The site on this stress responsive A/B barrel domain protein from [Eubacterium] brachy mixes greasy and charged chemistry. Its helices and adjoining loops set aliphatic and aromatic side chains beside both acids and bases, so a nanobody must cover the former without stranding the latter. All structures and effects here are computed, not measured.

Target sequence: MLEHIVMWQMNDDLENVEIVKNLIKERVEALDGVVPDVRKIEVMKDMAETSTHDIAIFVHVEDEKALERYLRHEAHVEVSEKFIKPYTKNRVCIDFKIKPSGNRFYNQ

Starting nanobody: DVQLVESGGGLVQAGGSLRVSCAASGRTSIIFSTGWFRQAPGKEREFVAAIDLVRSILYYADSVKGRFTISRDSAKNTVYLQMNSLKPEDTAVYYCAATTGPFESDIIRASDFQYWGQGTQVTVSS

Folding the sequences together gives this model.
Amino acid sequence: MLEHIVMWQMNDDLENVEIVKNLIKERVEALDGVVPDVRKIEVMKDMAETSTHDIAIFVHVEDEKALERYLRHEAHVEVSEKFIKPYTKNRVCIDFKIKPSGNRFYNQ
Amino acid sequence: DVQLVESGGGLVQAGGSLRVSCAASGRTSIIFSTGWFRQAPGKEREFVAAIDLVRSILYYADSVKGRFTISRDSAKNTVYLQMNSLKPEDTAVYYCAATTGPFESDIIRASDFQYWGQGTQVTVSS
């Protein structure tokens, strides 16, 4: 199984940054059950003061082909173009292999 | 789901003022913009004013610029439309509406809005 993690900073010109962070979480997590390749999806938006980035998306997919289908899926593209790209900057991404269970911490 | 409830409509003399309110409840965290439309009998709904809640950008129809002011109280999840210098042609049912995403263009249409209130009557007498 593959884990796909993307992190961003929020743009500096947002008067109400929490509104857009809430919308990203709602819209991205709603891709579960809409995009068949998504095994798990979660958005983290309540960051500690030590964080360098403001919002993160965690996705589990079967493999690299499933990741490609997820990234190109029209539902994902719509969320990215309407809610993420216009309001975020300094995107970083890591993709790494995990156990078939998807668990990284316990029983690894 | 989002629920929108308008209040503050009524009868007012021409030249008077009235404030209508739109209270949002339910999943208010997904609201991107709130706006006001109005509909007079036998006419199409027309755009009045809107606010983008992310950047606090205000939009007004030409017919109400300088007379109407849209504002928000984020603590109450409420958007207001202050209507001054009212004219008989402002008589309509005023509808609150909300979007769950940014406007697609500079032209604001009723079709851009996903959630609607039931409306409040504003009547301006001569």

Numbering runs sequentially along each chain rather than by an antibody scheme. Mutations are always in the binder, and each step builds on the running best.

## Step 1: V54N + R55H

The predicted effect of V54N + R55H on binding is very unfavorable. In CDR2, V54 hydrogen-bonds backbone to backbone with target E15 and N16 and rests against I19 and Y87, while R55 forms a salt bridge with target D13. The variant cannot be placed reliably, so either loss could be responsible.

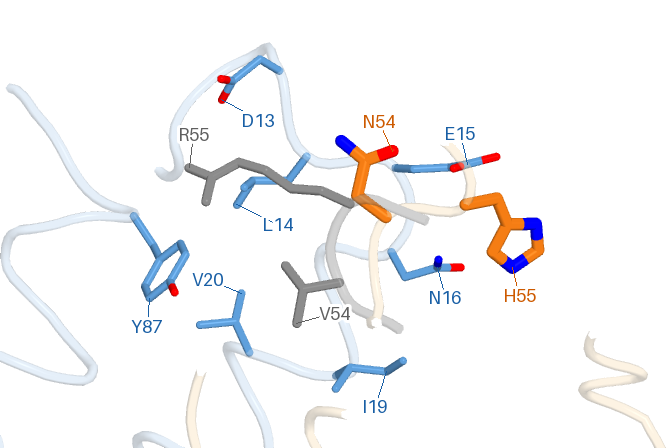
V54N + R55H laid onto the earlier pose near target D13, E15, N16, I19 and Y87, with old side chains gray, new ones orange and target residues blue. Only one of the repeated predictions is pictured each time, with dashes for its possible hydrogen bonds; the description keeps to bonds found in a majority of the models.

## Step 2: V54T + S56D + G101V

With V54T + S56D + G101V, the binder is predicted to bind far more weakly than the running best. No dependable pose emerges. Replacing S56, which hydrogen-bonds to target E15, with an acid may cause repulsion, but the other mutations could matter as much.

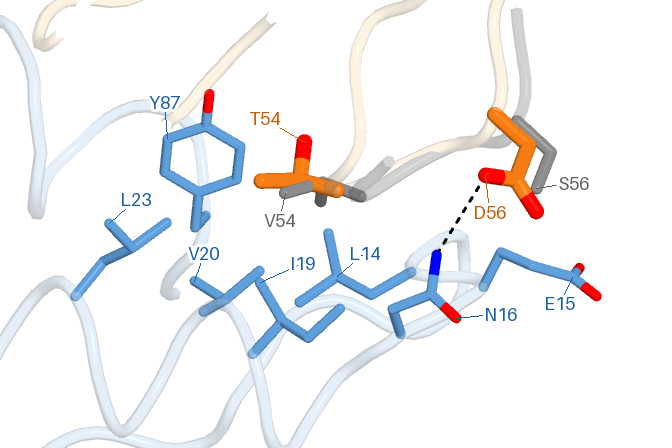
V54T + S56D near target E15, N16, I19 and Y87.

## Step 3: S29D + I30R

The S29D + I30R variant is likely to bind about as well as the running best. In CDR1, R30 trades isoleucine's contact with target L23 and E26 for a salt bridge to E26, and D29 loosens the contact with target N22. Gain and loss may cancel, and neither mutation is kept.

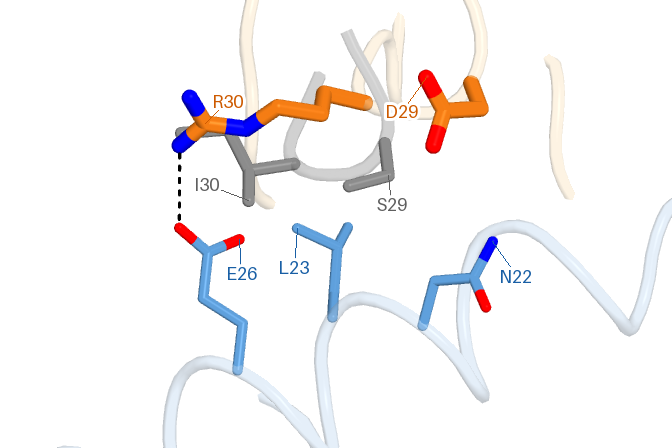
S29D + I30R beside target N22, L23 and E26.

## Step 4: G101D

Against the running best, the computed binding of G101D is better, and it is carried forward. This CDR3 glycine only grazes target F83, whereas aspartate forms salt bridges with target R27 and K82. Pairing with both bases apparently outweighs the backbone hydrogen bonds that binder L53 and T100 lose.

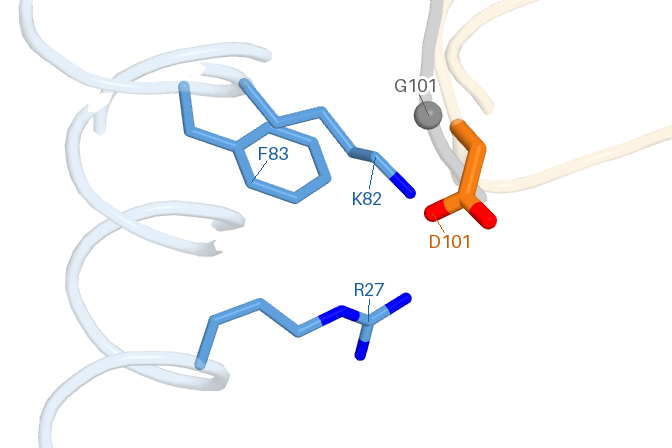
G101D with target R27, K82 and F83.

## Step 5: S29D + L53F

S29D + L53F seems to help binding in the model, and both are kept. Position 29 retains its backbone hydrogen bond to target N22. Where L53 only skims the target, the larger F53 lies against I19 and its backbone bonds to N16. That fuller contact may explain the gain, despite a lost salt bridge between binder R72 and target E15, but neither mutation is tested alone.

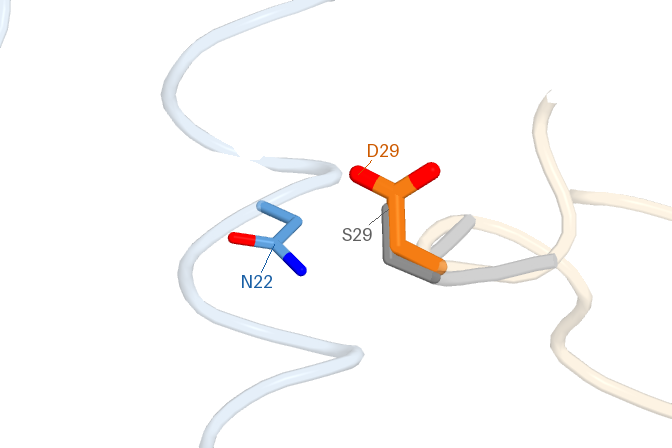
S29D beside target N22.

## Step 6: R27F + F53R + D101N

R27F + F53R + D101N is predicted to be highly detrimental. Binder R27 loses its salt bridge to target E26, and R53 stays against target I19 without the N16 bond. Neutral N101 keeps just a hydrogen bond to target R27. Removing charge pairs in two loops is a plausible cause.

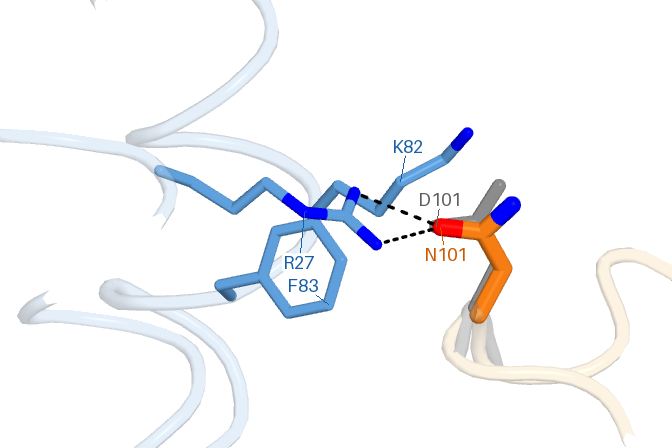
D101N with target R27, K82 and F83.

## Step 7: I31T

The computed effect of I31T is neutral, and it is not kept. Isoleucine and threonine alike only brush target I19, so this CDR1 position has little contact to lose.

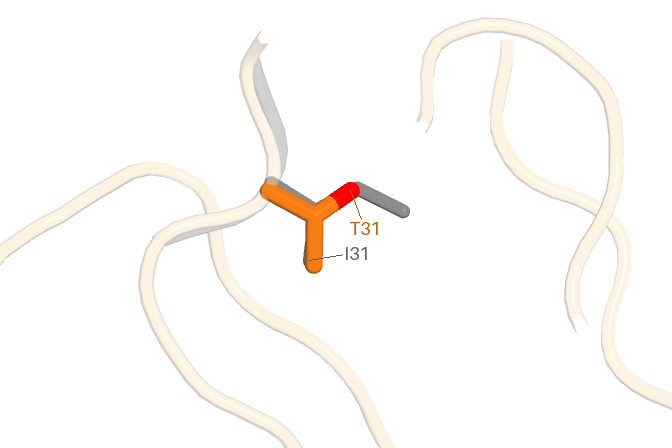
I31T, with no target residue close enough to draw.

## Step 8: V54T + R55L

With V54T + R55L, predicted binding is far weaker, and the variant finds no trustworthy pose. Threonine resembles valine in shape but brings a hydroxyl to a spot lined by target I19, V20 and Y87. Leucine cannot reproduce R55's polar links to target D13 and the P86 backbone. Their shares of the damage are unknown.

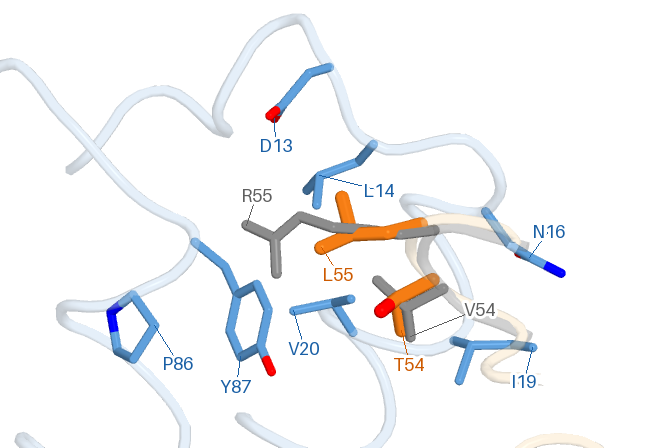
V54T + R55L near target D13, I19, V20, P86 and Y87.

## Step 9: D29E + F53R

The D29E + F53R variant is likely to bind much less avidly than the running best. E29 and R53 still touch target N22 and I19 respectively, but the backbone hydrogen bonds to target N22 and N16 disappear, as does binder I30's contact with N22. The long, charged side chains may unseat both loops.

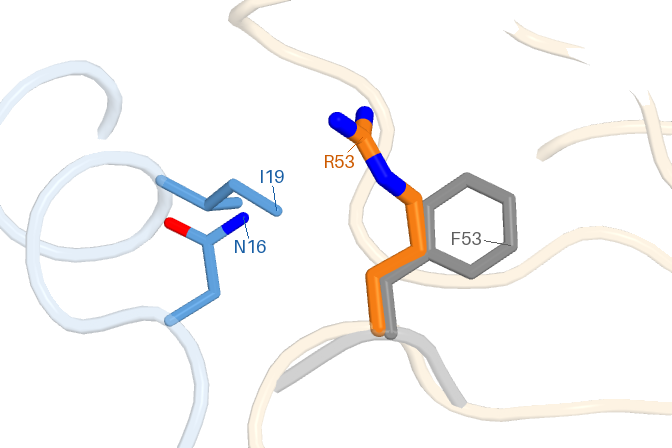
F53R beside target N16 and I19.

## Step 10: S56G + L58I + Q114A

S56G + L58I + Q114A is judged better in the model, and all three are carried forward. G56 gives up serine's hydrogen bond to target E15, and binder R55 leaves target L14. Positions 58 (CDR2) and 114 (CDR3) have no lasting target contact before or after. The contacts do not explain this gain.

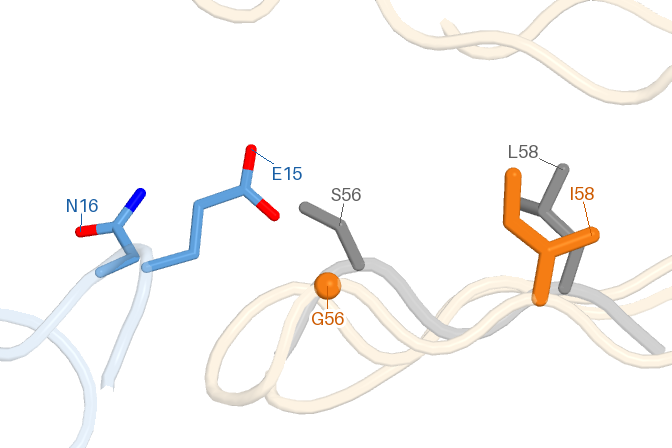
S56G + L58I near target E15 and N16.

## Step 11: F53L + V54A + E104V

F53L + V54A + E104V seems to hurt predicted binding badly. L53 still meets target I19, and position 104 in CDR3 remains marginal to target K82. A54 keeps the backbone bonds but no longer reaches target I19, V20 or Y87, suggesting that those bonds need a side chain filling the space beside them.

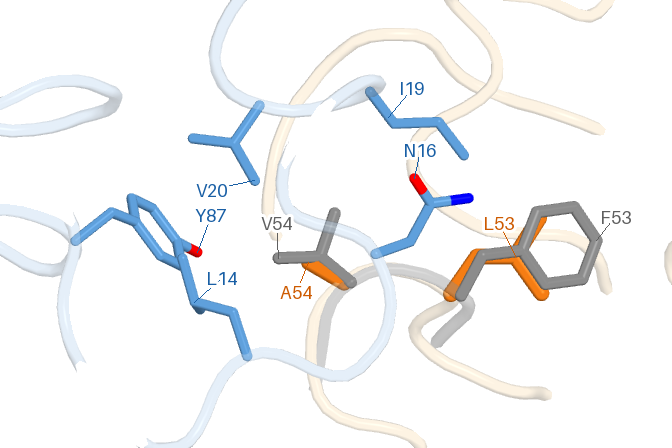
F53L + V54A near target N16, I19, V20 and Y87.

## Step 12: I31T

On the current running best, I31T is again predicted to be neutral and is set aside. Either side chain stays at the fringe of target I19.

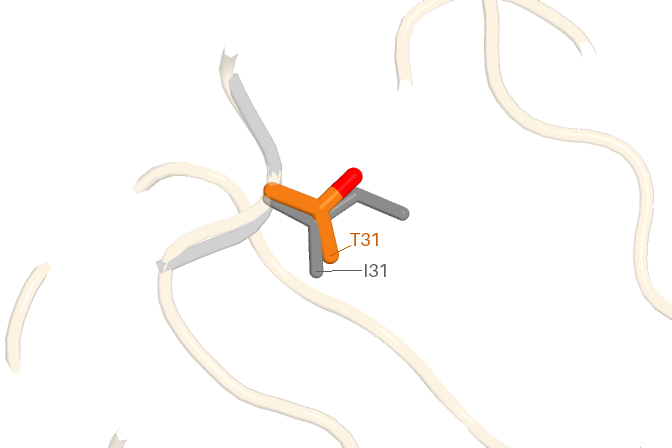
I31T, with no target residue within drawing range.

## Step 13: R55V + D101L

The modelled effect of R55V + D101L is very unfavorable. V55 largely withdraws from target Y87. L101 finds target F83 but forfeits the salt bridge to target K82, which binder E104 picks up. That rearrangement may be a poor substitute for an acid at 101, though R55V could also contribute.

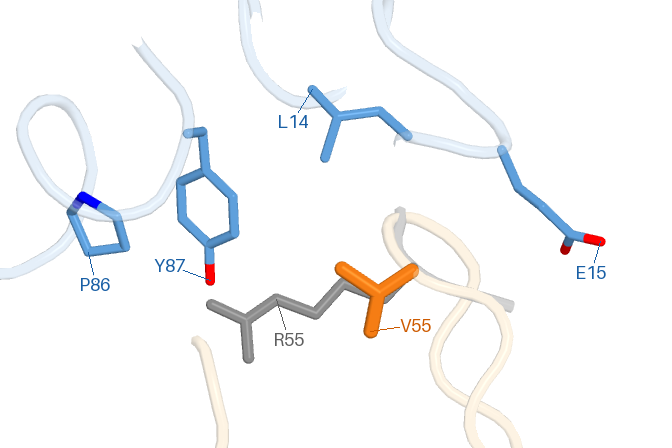
R55V near target L14, E15, P86 and Y87.

## Step 14: I31W + F32L + R55N

With I31W + F32L + R55N, the binder is expected to bind far more weakly. W31 gains no real contact despite its bulk. In CDR1, L32 keeps target L23 but loses Y87, and N55 also leaves Y87. Uncovering that ring from two sides is a possible cause.

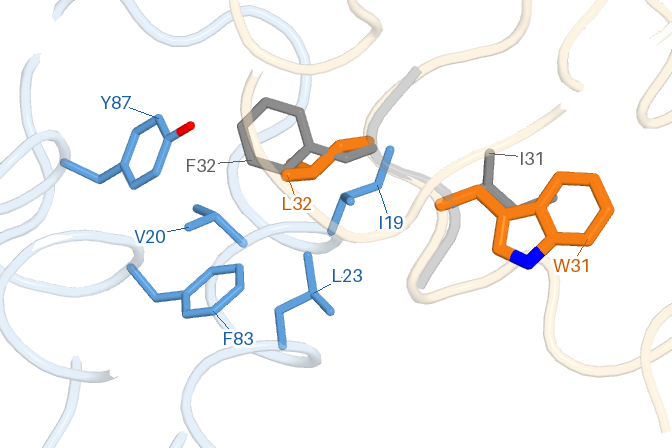
I31W + F32L near target I19, L23, F83 and Y87.

## Step 15: D29F

The D29F variant is likely to bind much less avidly than the running best. The backbone hydrogen bond to target N22 goes, the ring makes only glancing contact, and neighboring I30 loses target N22 and L23. Bulk here appears to dislodge this part of CDR1, and new backbone bonds from binder G56 and T100 do not compensate.

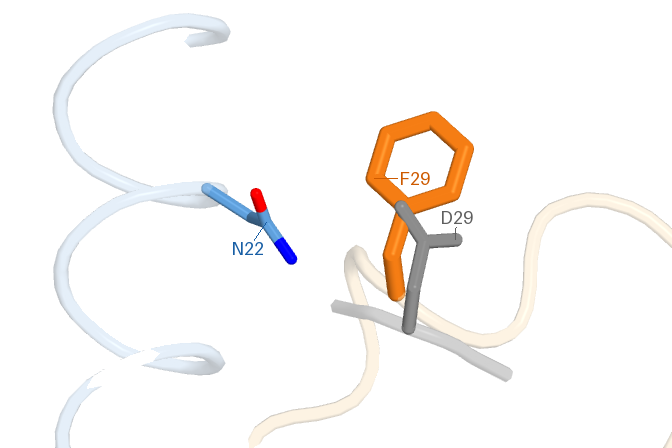
D29F beside target N22.

## Step 16: I31T + T34M + R55T

The computed binding of I31T + T34M + R55T is better, and all three are kept. T31 stays peripheral, and CDR1 position 34 makes no stable target contact either way. T55 has less contact with target Y87 than arginine does, and binder F53 eases off target I19. The contacts offer no explanation, but they show that arginine at 55 is dispensable in this background.

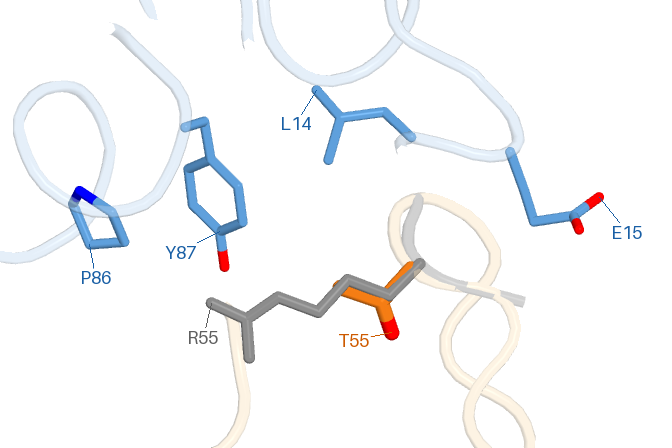
R55T near target L14, E15, P86 and Y87.

## Step 17: D29Y + F53D + G56R

D29Y + F53D + G56R seems very harmful to binding in the model, which cannot settle on a pose. Y29 repeats the bulk tried beside target N22, while D53 and R56 add charges near target E15. No single mutation can be blamed.

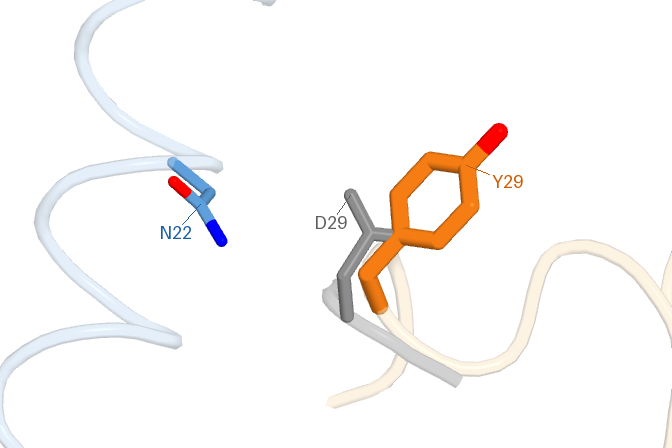
D29Y laid onto the earlier pose beside target N22.

## Step 18: F32V + V54T + E104N

F32V + V54T + E104N is predicted to be strongly detrimental. F32 spans target L23, F83 and Y87, whereas V32 scarcely reaches L23. T54 keeps target E15 and V20 but loses N16, I19 and Y87, and N104 gives up a faint contact with target K82. Stripping the hydrophobic center is the likeliest cause.

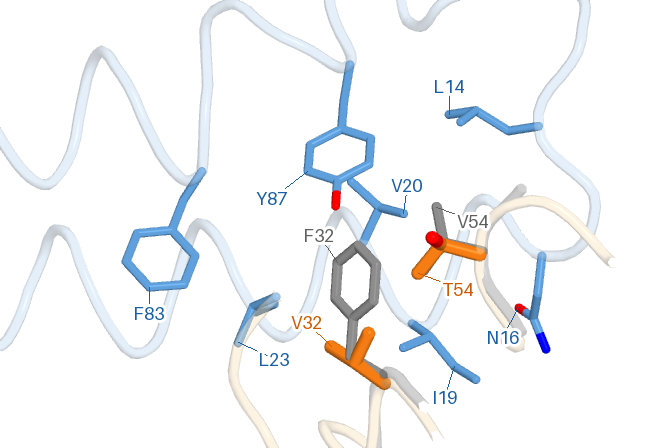
F32V + V54T near target N16, I19, V20, L23, F83 and Y87.

## What the target wants

The overall best design comes from step 16 and is predicted to bind far better than the start, with a confidently modelled interface. It carries S29D + I31T + T34M + L53F + R55T + S56G + L58I + G101D + Q114A.

Final nanobody: DVQLVESGGGLVQAGGSLRVSCAASGRTDITFSMGWFRQAPGKEREFVAAIDFVTGIIYYADSVKGRFTISRDSAKNTVYLQMNSLKPEDTAVYYCAATTDPFESDIIRASDFAYWGQGTQVTVSS

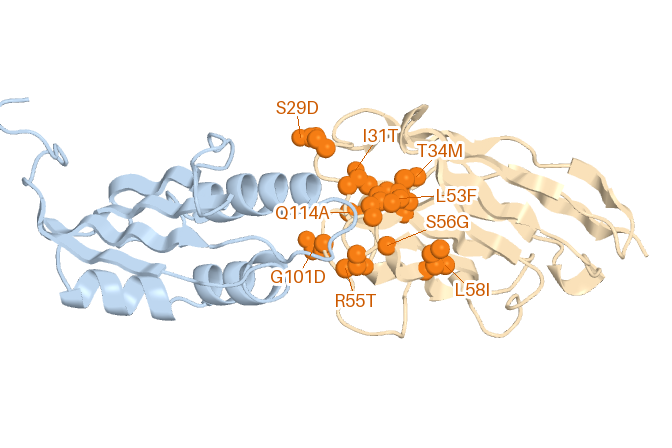
The final complex, with the target pale blue, the binder pale orange and side chains that differ from the start as orange spheres.

The predictions favor a hydrophobic center. Binder F32 covers target L23, F83 and Y87, with I30 against target N22 and L23 and P102 against target K82 and F83. Binder V54 fits against target I19, V20 and Y87 while its backbone pairs with E15 and N16. Every variant that shrinks F32 or makes V54 smaller or more polar fares much worse, although always alongside other mutations.

Around that center, they favor matched charges. Aspartate at 101, facing target R27 and K82, is the only gain isolated to one mutation. Binder R27 pairs with target E26, and T100 hydrogen-bonds to target R27. Position 29 suits a small residue, serine or aspartate, that preserves the backbone bond to target N22.

The predictions argue against an aromatic ring at 29 and, less directly, against a charge at 53 or the loss of the acid at 101. Position 31 accepts isoleucine or threonine. Position 55 remains unresolved, since threonine appears in an improved design and the other replacements only in much poorer ones.